The target is an HTH hxlR-type domain-containing protein from Actinomycetes.

Target sequence: MVTMAGAGRDCSIANALGVVGERWSLLALREVLLGERRFDQIARNTGASRDILAARLRTLVERGVLAKVRYQEHPPRYEYVPTEAGRALRPILLGLMEWGDRYVTDGPGPTRWEHDCGAELHPEMVCGHCHAPVLPGTTTLVRLGQVR

Starting minibinder sequence: MSNADVVDYFSGWVDEYTDEHGDEAFIDELIRQARENGEFEGFLEELVRRFKQAAEEEPAVREQAQAYVAFLEEILERARQ

The predicted pose of the binder on its target:
Amino acid sequence: MVTMAGAGRDCSIANALGVVGERWSLLALREVLLGERRFDQIARNTGASRDILAARLRTLVERGVLAKVRYQEHPPRYEYVPTEAGRALRPILLGLMEWGDRYVTDGPGPTRWEHDCGAELHPEMVCGHCHAPVLPGTTTLVRLGQVR
Amino acid sequence: MSNADVVDYFSGWVDEYTDEHGDEAFIDELIRQARENGEFEGFLEELVRRFKQAAEEEPAVREQAQAYVAFLEEILERARQ
């Protein structure tokens, strides 16, 4: 887990943002999850400056979201691949896409996925125990992290 | 520029050159320039120093920096033969 400096409420969301919350971090991860493994392609597809992208990728590697893997020996050449933790962020990115498509994008979303059921993918958060949708009025707060 | 930034920029140079010209052309060019130009040989020696420091300081680039040290030391050895 990333240790967060500073004040604020004790919060797993804040801890996650310490890993992926910098500008460009989730977009770099998105590209790697789409299969782009090399720095220059990730830079082109995100539009991030090379200095900023390099810093974000280093953080993602240090925090165990990505791994940098050697695929050639002479000369040595490297690519980025997602870890288990990185792959676990994919449903979260798809949820962000759905939110952005619904509330931010004018018109049809620019990226479409088809689910194995044959329909266009529209991700939905469900309770892992009963699989019902997580909707307003279906949850009760039990404990709230304290402000430090 | 940090030592980790230098690792990343060298990685980009390797990719760019080898994509266009091939792996052997890159290796041959490094050896040729190191033989012909003491300033270039010194530049490669400085890269080795910076990559050693990056490997000590930056876990995210450690393995890559170590591989670059081994690669460049081999280039320098061949250039001196």
């Amino acid at each position: 887990m990333v240790t967060m400096a500073g004040a604020g409420r004790d919060c797993s969301i804040a801890n996650a943002l310490g890993v992926v919350g910098e500008r460009w971090s989730l977009l770099a991860l998105r590209e790697v999850l789409l299969g782009e493994r090399r720095f220059d392609q990730i830079a082109r597809n995100t539009g991030a400056s090379r200095d900023i992208l390099a810093a974000r990728l280093r953080t993602l590697v240090e925090r165990g979201v990505l791994a940098k893997v050697r695929y050639q020996e002479h000369p040595p050449r490297y690519e980025y691949v997602p870890t288990e933790a990185g792959r676990a962020l994919r449903p979260i990115l798809l949820g962000l896409m759905e939110w952005g498509d619904r509330y931010v994008t004018d018109g049809p979303g620019p990226t479409r996925w088809e689910h194995d059921c044959g329909a266009e993918l529209h991700p939905e958060m469900v309770c892992g125990h009963c699989h019902a949708p997580v909707l307003p009025g279906t949850t009760t707060l039990v404990r709230l992290g304290q402000v430090r | 520029m940090s030592n980790a930034d230098v690792v990343d920029y060298f990685s980009g140079w390797v990719d760019e050159y080898t994509d266009e010209h091939g792996d052997e052309a890159f290796i041959d060019e490094l050896i040729r320039q190191a033989r012909e130009n003491g300033e270039f040989e010194g530049f490669l020696e400085e890269l080795v120093r910076r990559f050693k420091q990056a490997a000590e300081e930056e876990p995210a680039v450690r393995e890559q920096a170590q591989a670059y040290v081994a690669f460049l030391e081999e280039i320098l050895e061949r250039a001196r033969q």

All structures and changes in binding described here are computed predictions, not measurements.

The first variant carries Y68M, in helix 4 of the binder, where Tyr68 rests against the target's Pro76 and Tyr78. The edited binder is predicted to bind less readily. Met68 only grazes Pro76, and the binder's Thr18 and Ala60 lose contact with target Pro75 and Val61, respectively. A flat ring probably covers this patch better than a flexible chain does. The starting sequence remains the working design.

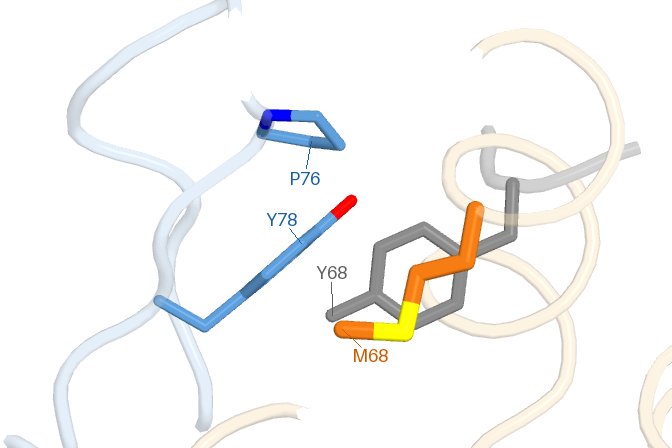
Y68M with target Pro76 and Tyr78, showing the old side chain in gray, the new one in orange and target residues in blue. These views use one predicted model apiece and draw its polar contacts as dashes; the text follows the consensus of the predictions, so the two can differ.

E63N replaces a helix 4 glutamate that forms a salt bridge with target Arg70 and both hydrogen-bonds to and lies against target Tyr78. This variant is expected to bind about as well as the working design. Asn63 has no salt bridge and only brushes Tyr78, suggesting that the glutamate's interactions bring little net gain, perhaps because water competes for them. The edit is not kept.

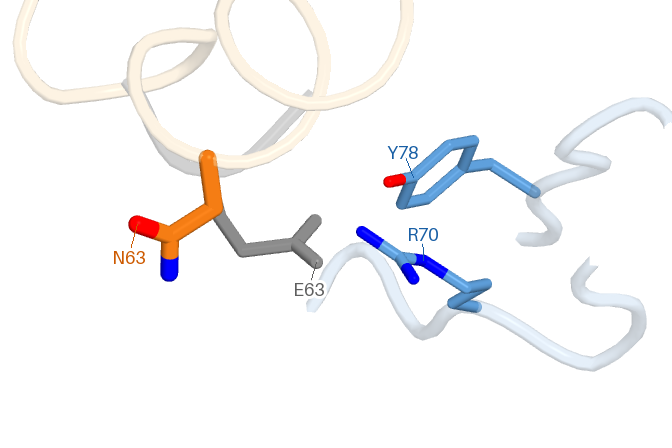
E63N with target Arg70 and Tyr78.

A4V+A60G modifies the binder at Ala4 in helix 1, which touches target Arg58, and at Ala60 in helix 4, which touches target Arg58, Val61 and Glu62. Predicted affinity holds steady. Val4 still meets Arg58, whereas Gly60 makes no lasting contact. The edits may each be neutral or may offset one another, and neither is carried forward.

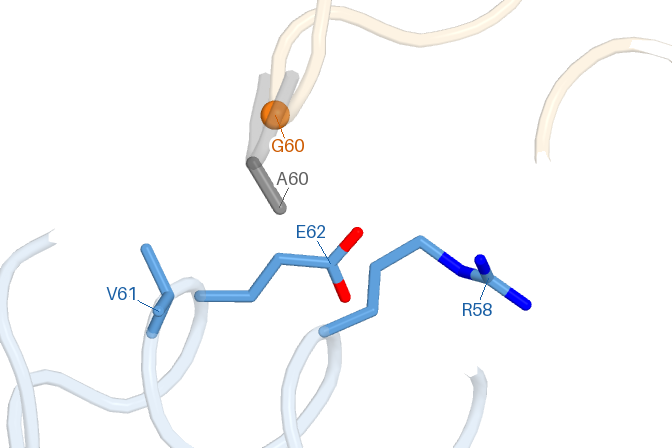
A60G with target Arg58, Val61 and Glu62.

G12I+I27T changes Gly12 in helix 1, which scarcely reaches target Arg50, and Ile27 in helix 2, which leans on target His74. Against the working design, the pair is predicted to win on binding. Ile12 settles against target Phe39, while Thr27 has no stable contact. The binder's Thr18 trades its hydrogen bond to target Arg77 for packing, and its Asp23 and Phe26 lose contact with target Pro75. The new hydrophobic contact, along with removal of a flexible glycine from a helix, is a plausible source of the gain, but neither edit is tested alone. Both enter the working design.

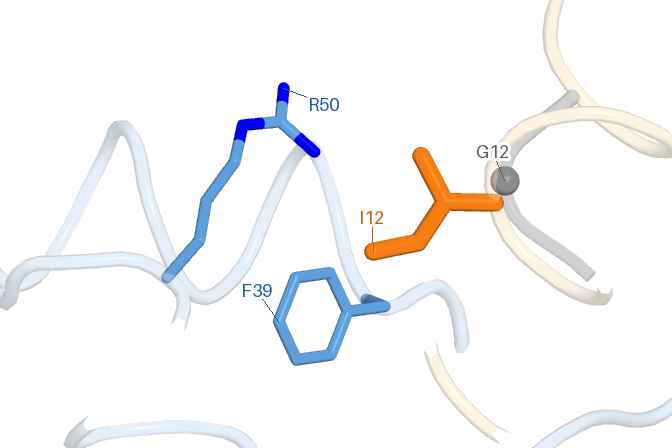
G12I with target Phe39 and Arg50.

T18S removes a methyl group from Thr18, a helix 1 residue now lying against target Arg77. With the edit in place, the modelled binder appears to match the working design. Ser18 keeps that contact, binder Asp23 gains a salt bridge to Arg77, and binder Phe26 returns to target Pro75. The methyl group seems dispensable, but the edit is not adopted.

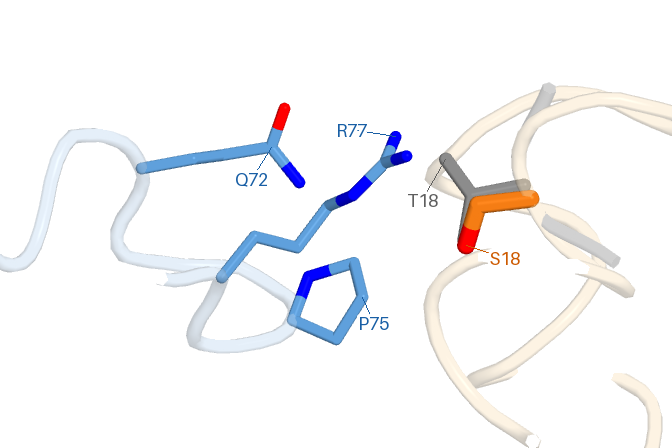
T18S with target Gln72, Pro75 and Arg77.

A60V enlarges Ala60, which in the working design touches Val61 and Glu62 on a target helix. Predicted engagement with the target intensifies. Val60 keeps both neighbours and also reaches target Arg58, although binder Gln64 stops packing against target Lys68. The branched side chain probably fills the space beside the helix more fully, meeting the valine and the nonpolar stems of the charged residues. A60V is carried forward.

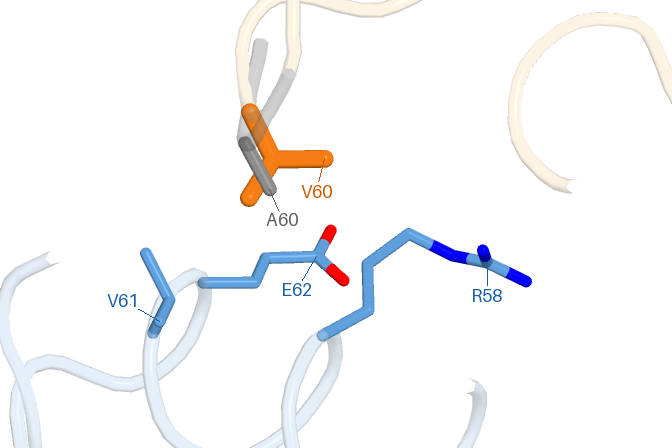
A60V with target Arg58, Val61 and Glu62.

D8G removes a helix 1 side chain that sits against target Ala54 and forms salt bridges with target Arg58 and Lys68. The binder is now predicted to bind less readily. Gly8 has no steady partner, and renewed packing between binder Gln64 and Lys68 does not compensate. Loss of a carboxylate between two positive charges is the likely cause, and glycine may also loosen the helix. Asp8 stays.

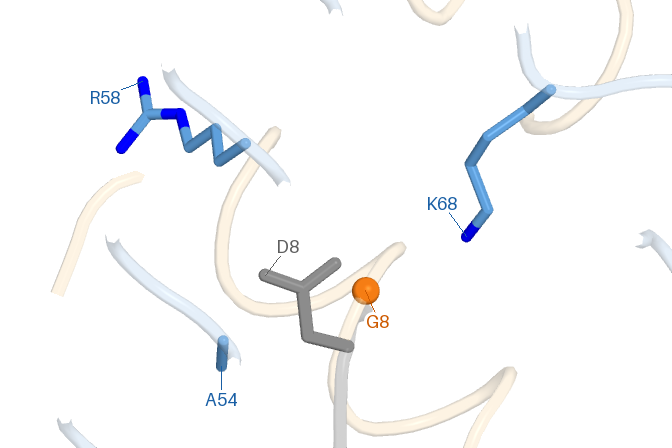
D8G with target Ala54, Arg58 and Lys68.

E63K reverses the charge of Glu63, the binder's partner for target Arg70 and Tyr78. This variant is computed to bind worse. Lys63 makes only glancing contact with Tyr78. In addition, binder Asp23 loses its hydrogen bond to target Gln72, and binder Ala67 parts from target Pro76. Since asparagine gives up the salt bridge without penalty, the cost more likely comes from placing a positive charge near Arg70 or from these wider losses. The edit is dropped.

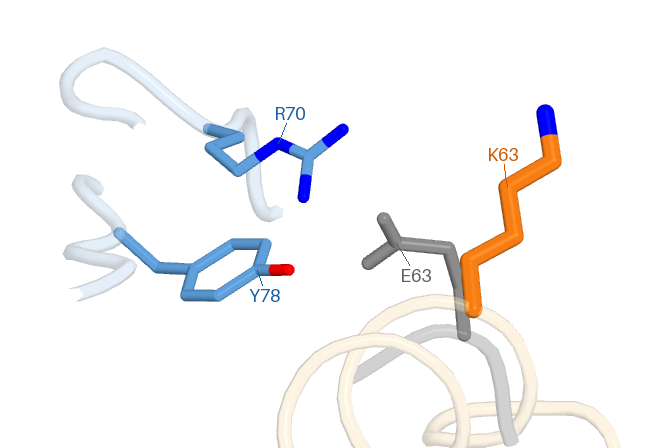
E63K with target Arg70 and Tyr78.

E16P modifies helix 1 at Glu16, which forms a salt bridge with target Arg50. Predicted affinity falls. Pro16 loses the bridge and only skims target Asp40. Binder Asp15 gains a backbone hydrogen bond with target Arg77, and binder Asp19 no longer sits near the like charge of Asp40, but these changes seem insufficient. Proline tends to disrupt helices, so backbone strain may add to the cost of the lost charge pair. Glu16 is retained.

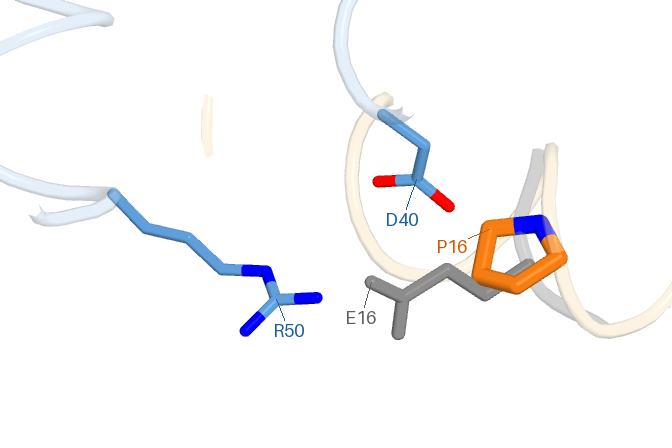
E16P with target Asp40 and Arg50.

D8L+D15Q neutralizes two helix 1 aspartates: Asp8, which touches target Ala54 and pairs with target Arg58 and Lys68, and Asp15, which pairs with target Arg77. Against the working design, the variant is predicted to lose by a wide margin. Leu8 lies against target Phe39 and Ala54, and Gln15 against target Arg38, but the salt bridges at both positions are gone. New polar links from binder Thr18 and Asp23 to Arg77, and from binder Tyr68 to the backbone of target Pro76, do not rescue it. This basic surface appears to favor acidic partners over added packing, although the loss cannot be apportioned between the edits. Neither is kept.

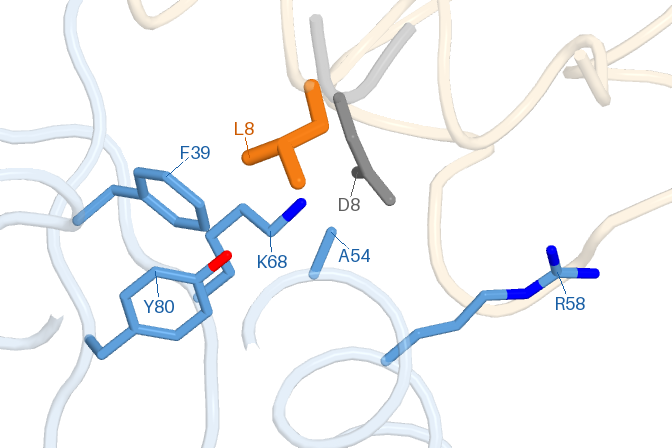
D8L with target Phe39, Ala54, Arg58, Lys68 and Tyr80.

E63W puts an indole ring where Glu63 engages target Arg70 and Tyr78. With it in place, the modelled binder appears to underperform the working design. Despite its size, Trp63 hardly meets Tyr78, and binder Asp23 and Ala67 again lose their respective contacts with target Gln72 and Pro76. Because tryptophan is neutral, the resemblance to E63K suggests that a large side chain is enough to unsettle this region. The working design is unchanged.

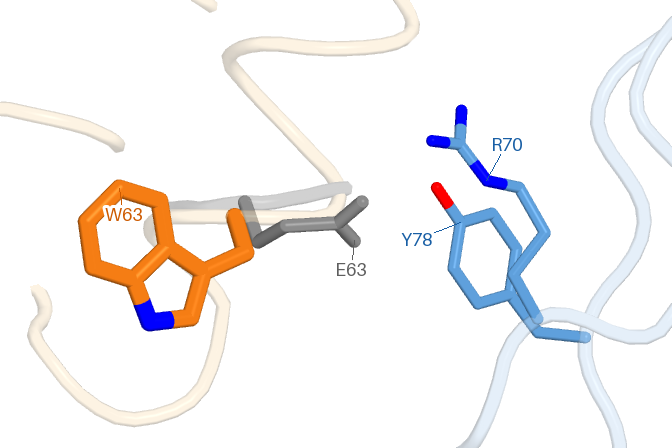
E63W with target Arg70 and Tyr78.

D23N removes the charge from Asp23, a binder loop residue that hydrogen-bonds to target Gln72. Predicted engagement remains steady. Asn23 also bonds to Gln72, so the interaction apparently needs only a polar group and not a negative charge. The edit is not taken up.

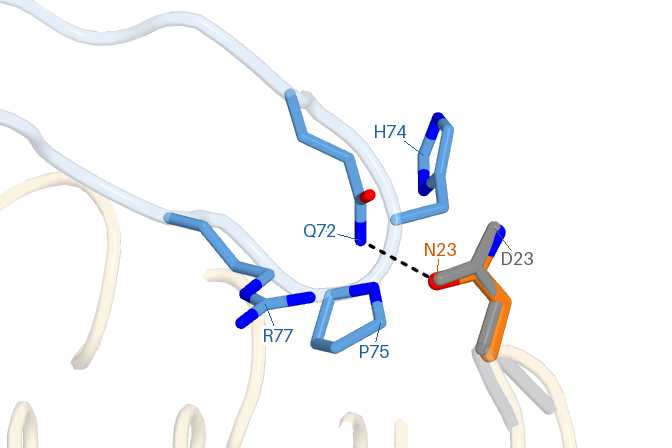
D23N with target Gln72, His74, Pro75 and Arg77.

Q64N shortens Gln64 in helix 4, which hydrogen-bonds to target Lys68 and rests on target Tyr78. The binder is now predicted to bind far less readily. Asn64 still touches Tyr78 but has no contact with Lys68. The amide group is unchanged, so the likely problem is reach: with one methylene fewer, the side chain may be unable to span both residues. The edit is discarded.

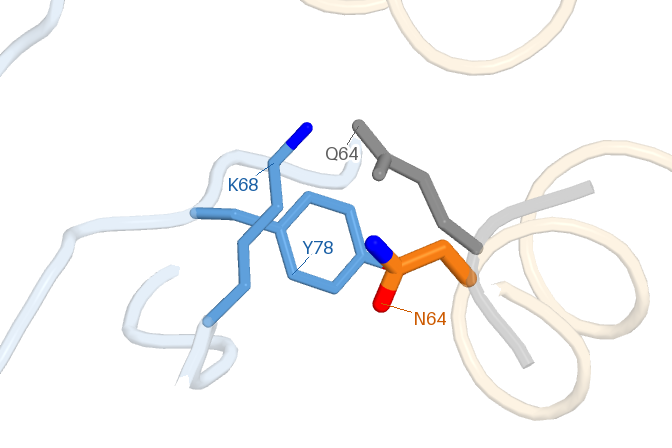
Q64N with target Lys68 and Tyr78.

A67N+Y68D alters neighbours in helix 4, where Ala67 touches target Pro76 and Tyr68 covers target Pro76 and Tyr78. This variant is expected to bind worse. Asn67 only brushes target Arg70 and Tyr78, and Asp68 hydrogen-bonds to Tyr78, leaving neither against Pro76. Binder Phe26 and Gln64 regain packing with target Pro75 and Lys68, respectively. The edits are not separated, but the result agrees with Y68M in suggesting that Pro76 is best served by close nonpolar contact. Both are left out.

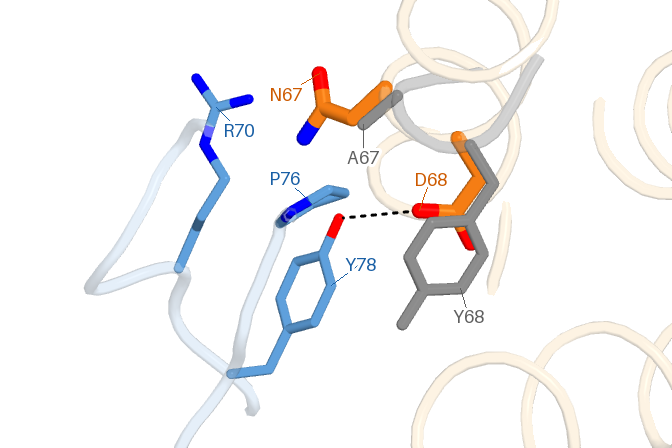
A67N+Y68D with target Arg70, Pro76 and Tyr78.

T18S is applied again, now in a working design containing Val60, with Thr18 still against target Arg77. Computed affinity holds steady. This time Ser18 only grazes target Pro75 and Arg77, while binder Asp23 and Phe26 meet Pro75 and Asp23 forms a salt bridge with Arg77. These neighbours may make up for the smaller side chain. Thr18 is retained.

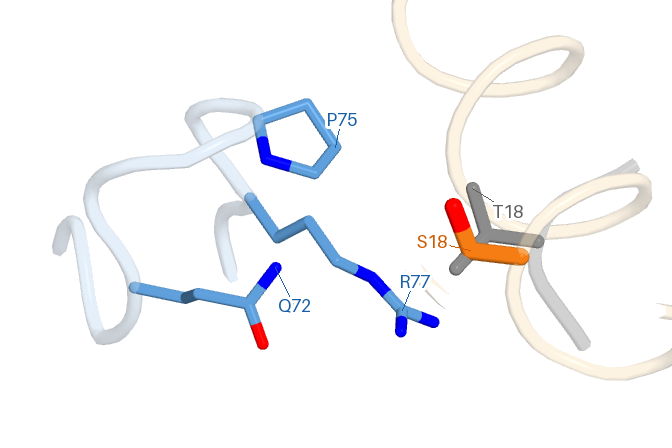
T18S with target Gln72, Pro75 and Arg77.

D5N+E63Y changes Asp5 in helix 1, which forms a salt bridge with target Arg58, and Glu63, which engages target Arg70 and Tyr78. Against the working design, the pair is predicted to lose on binding. Asn5 holds Arg58 by a hydrogen bond instead, and Tyr63 makes little contact with Tyr78. As with lysine and tryptophan at position 63, binder Asp23 and Ala67 lose their links to target Gln72 and Pro76. That pattern points to bulk at position 63, though the lost charge at position 5 may contribute. Neither edit is kept.

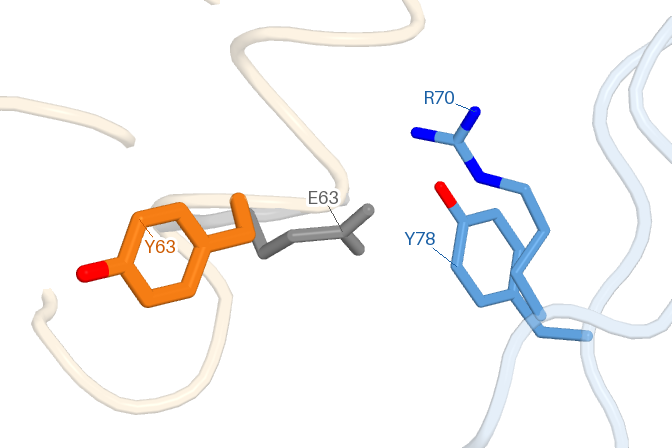
E63Y with target Arg70 and Tyr78.

Q64M substitutes a nonpolar chain for Gln64, which hydrogen-bonds to target Lys68 and lies against target Tyr78. With it in place, the modelled binder appears to outbind the working design. Met64 gives up the hydrogen bond but fits against both residues. Around target Arg58, binder Asp5 and Asp8 gain packing as Ala4 and Val60 lose it, and binder Tyr9 now meets target Ala54. Asparagine and methionine both forfeit the hydrogen bond, with opposite outcomes, so what probably matters is enough length to cover the lysine's hydrocarbon stem and the tyrosine ring. Q64M joins the working design.

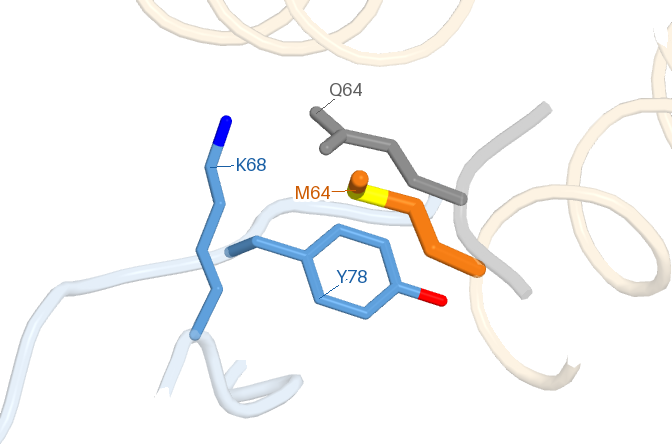
Q64M with target Lys68 and Tyr78.

D23Q lengthens and neutralizes the binder loop residue that hydrogen-bonds to target Gln72. Engagement with the target is predicted to stay about level. Gln23 bonds instead to the backbone of target His74, and binder Thr18 loses contact with target Pro75. Together with D23N, this suggests that the loop accepts several polar arrangements of similar value. The edit is not carried forward.

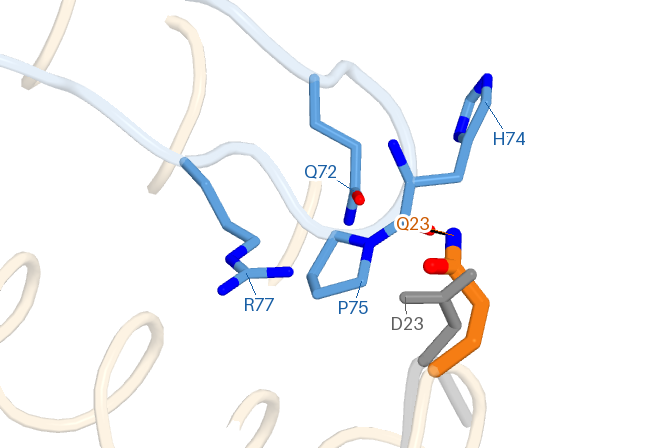
D23Q with target Gln72, His74, Pro75 and Arg77.

The best design overall is G12I+I27T+A60V+Q64M. It is predicted to bind far better than the starting design, and its interface is modelled with confidence.

Final sequence: MSNADVVDYFSIWVDEYTDEHGDEAFTDELIRQARENGEFEGFLEELVRRFKQAAEEEPVVREMAQAYVAFLEEILERARQ

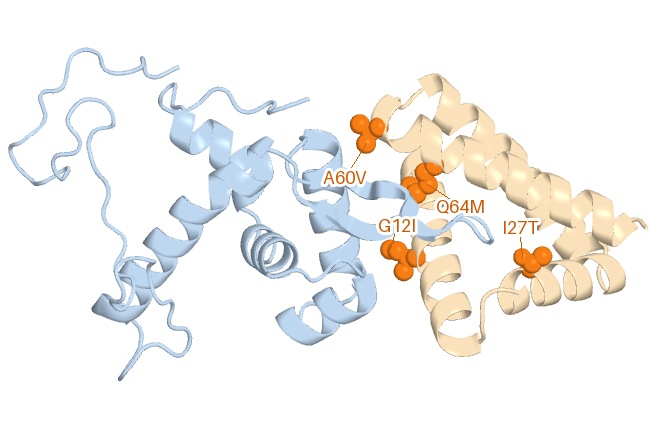
The final complex, with the target in pale blue, the binder in pale orange and the side chains that differ from the start as orange spheres.

The predictions favor a binder that meets this target's basic residues with an acidic helix 1. In the final model, binder Asp5 pairs with target Arg58, Asp8 with target Arg58 and Lys68, Asp15 and Asp19 with target Arg38 and Arg77, and Glu16 with target Arg50. The case is strongest for Asp8, although every variant that removes one of these charges also alters backbone flexibility or a second residue.

Around these charges, the predictions favor well-fitted nonpolar side chains. Helix 4 does best with valine at 60 beside target Glu62, a long methionine at 64 across target Lys68 and Tyr78, and an aromatic ring at 68 on target Pro76 and Tyr78. Binder Ala67 and the untested Phe71 also cover Pro76. In helix 1, isoleucine at 12 against target Phe39 is favored, at least in combination with I27T.

Binder positions 18 and 23 tolerate conservative polar replacements, and position 63 accepts glutamate or asparagine. The predictions argue against large or positive residues at 63, shortening the side chain at 64, replacing 67 and 68 together with small polar residues, and trading the acidic residues of helix 1 for glycine, proline or other uncharged residues.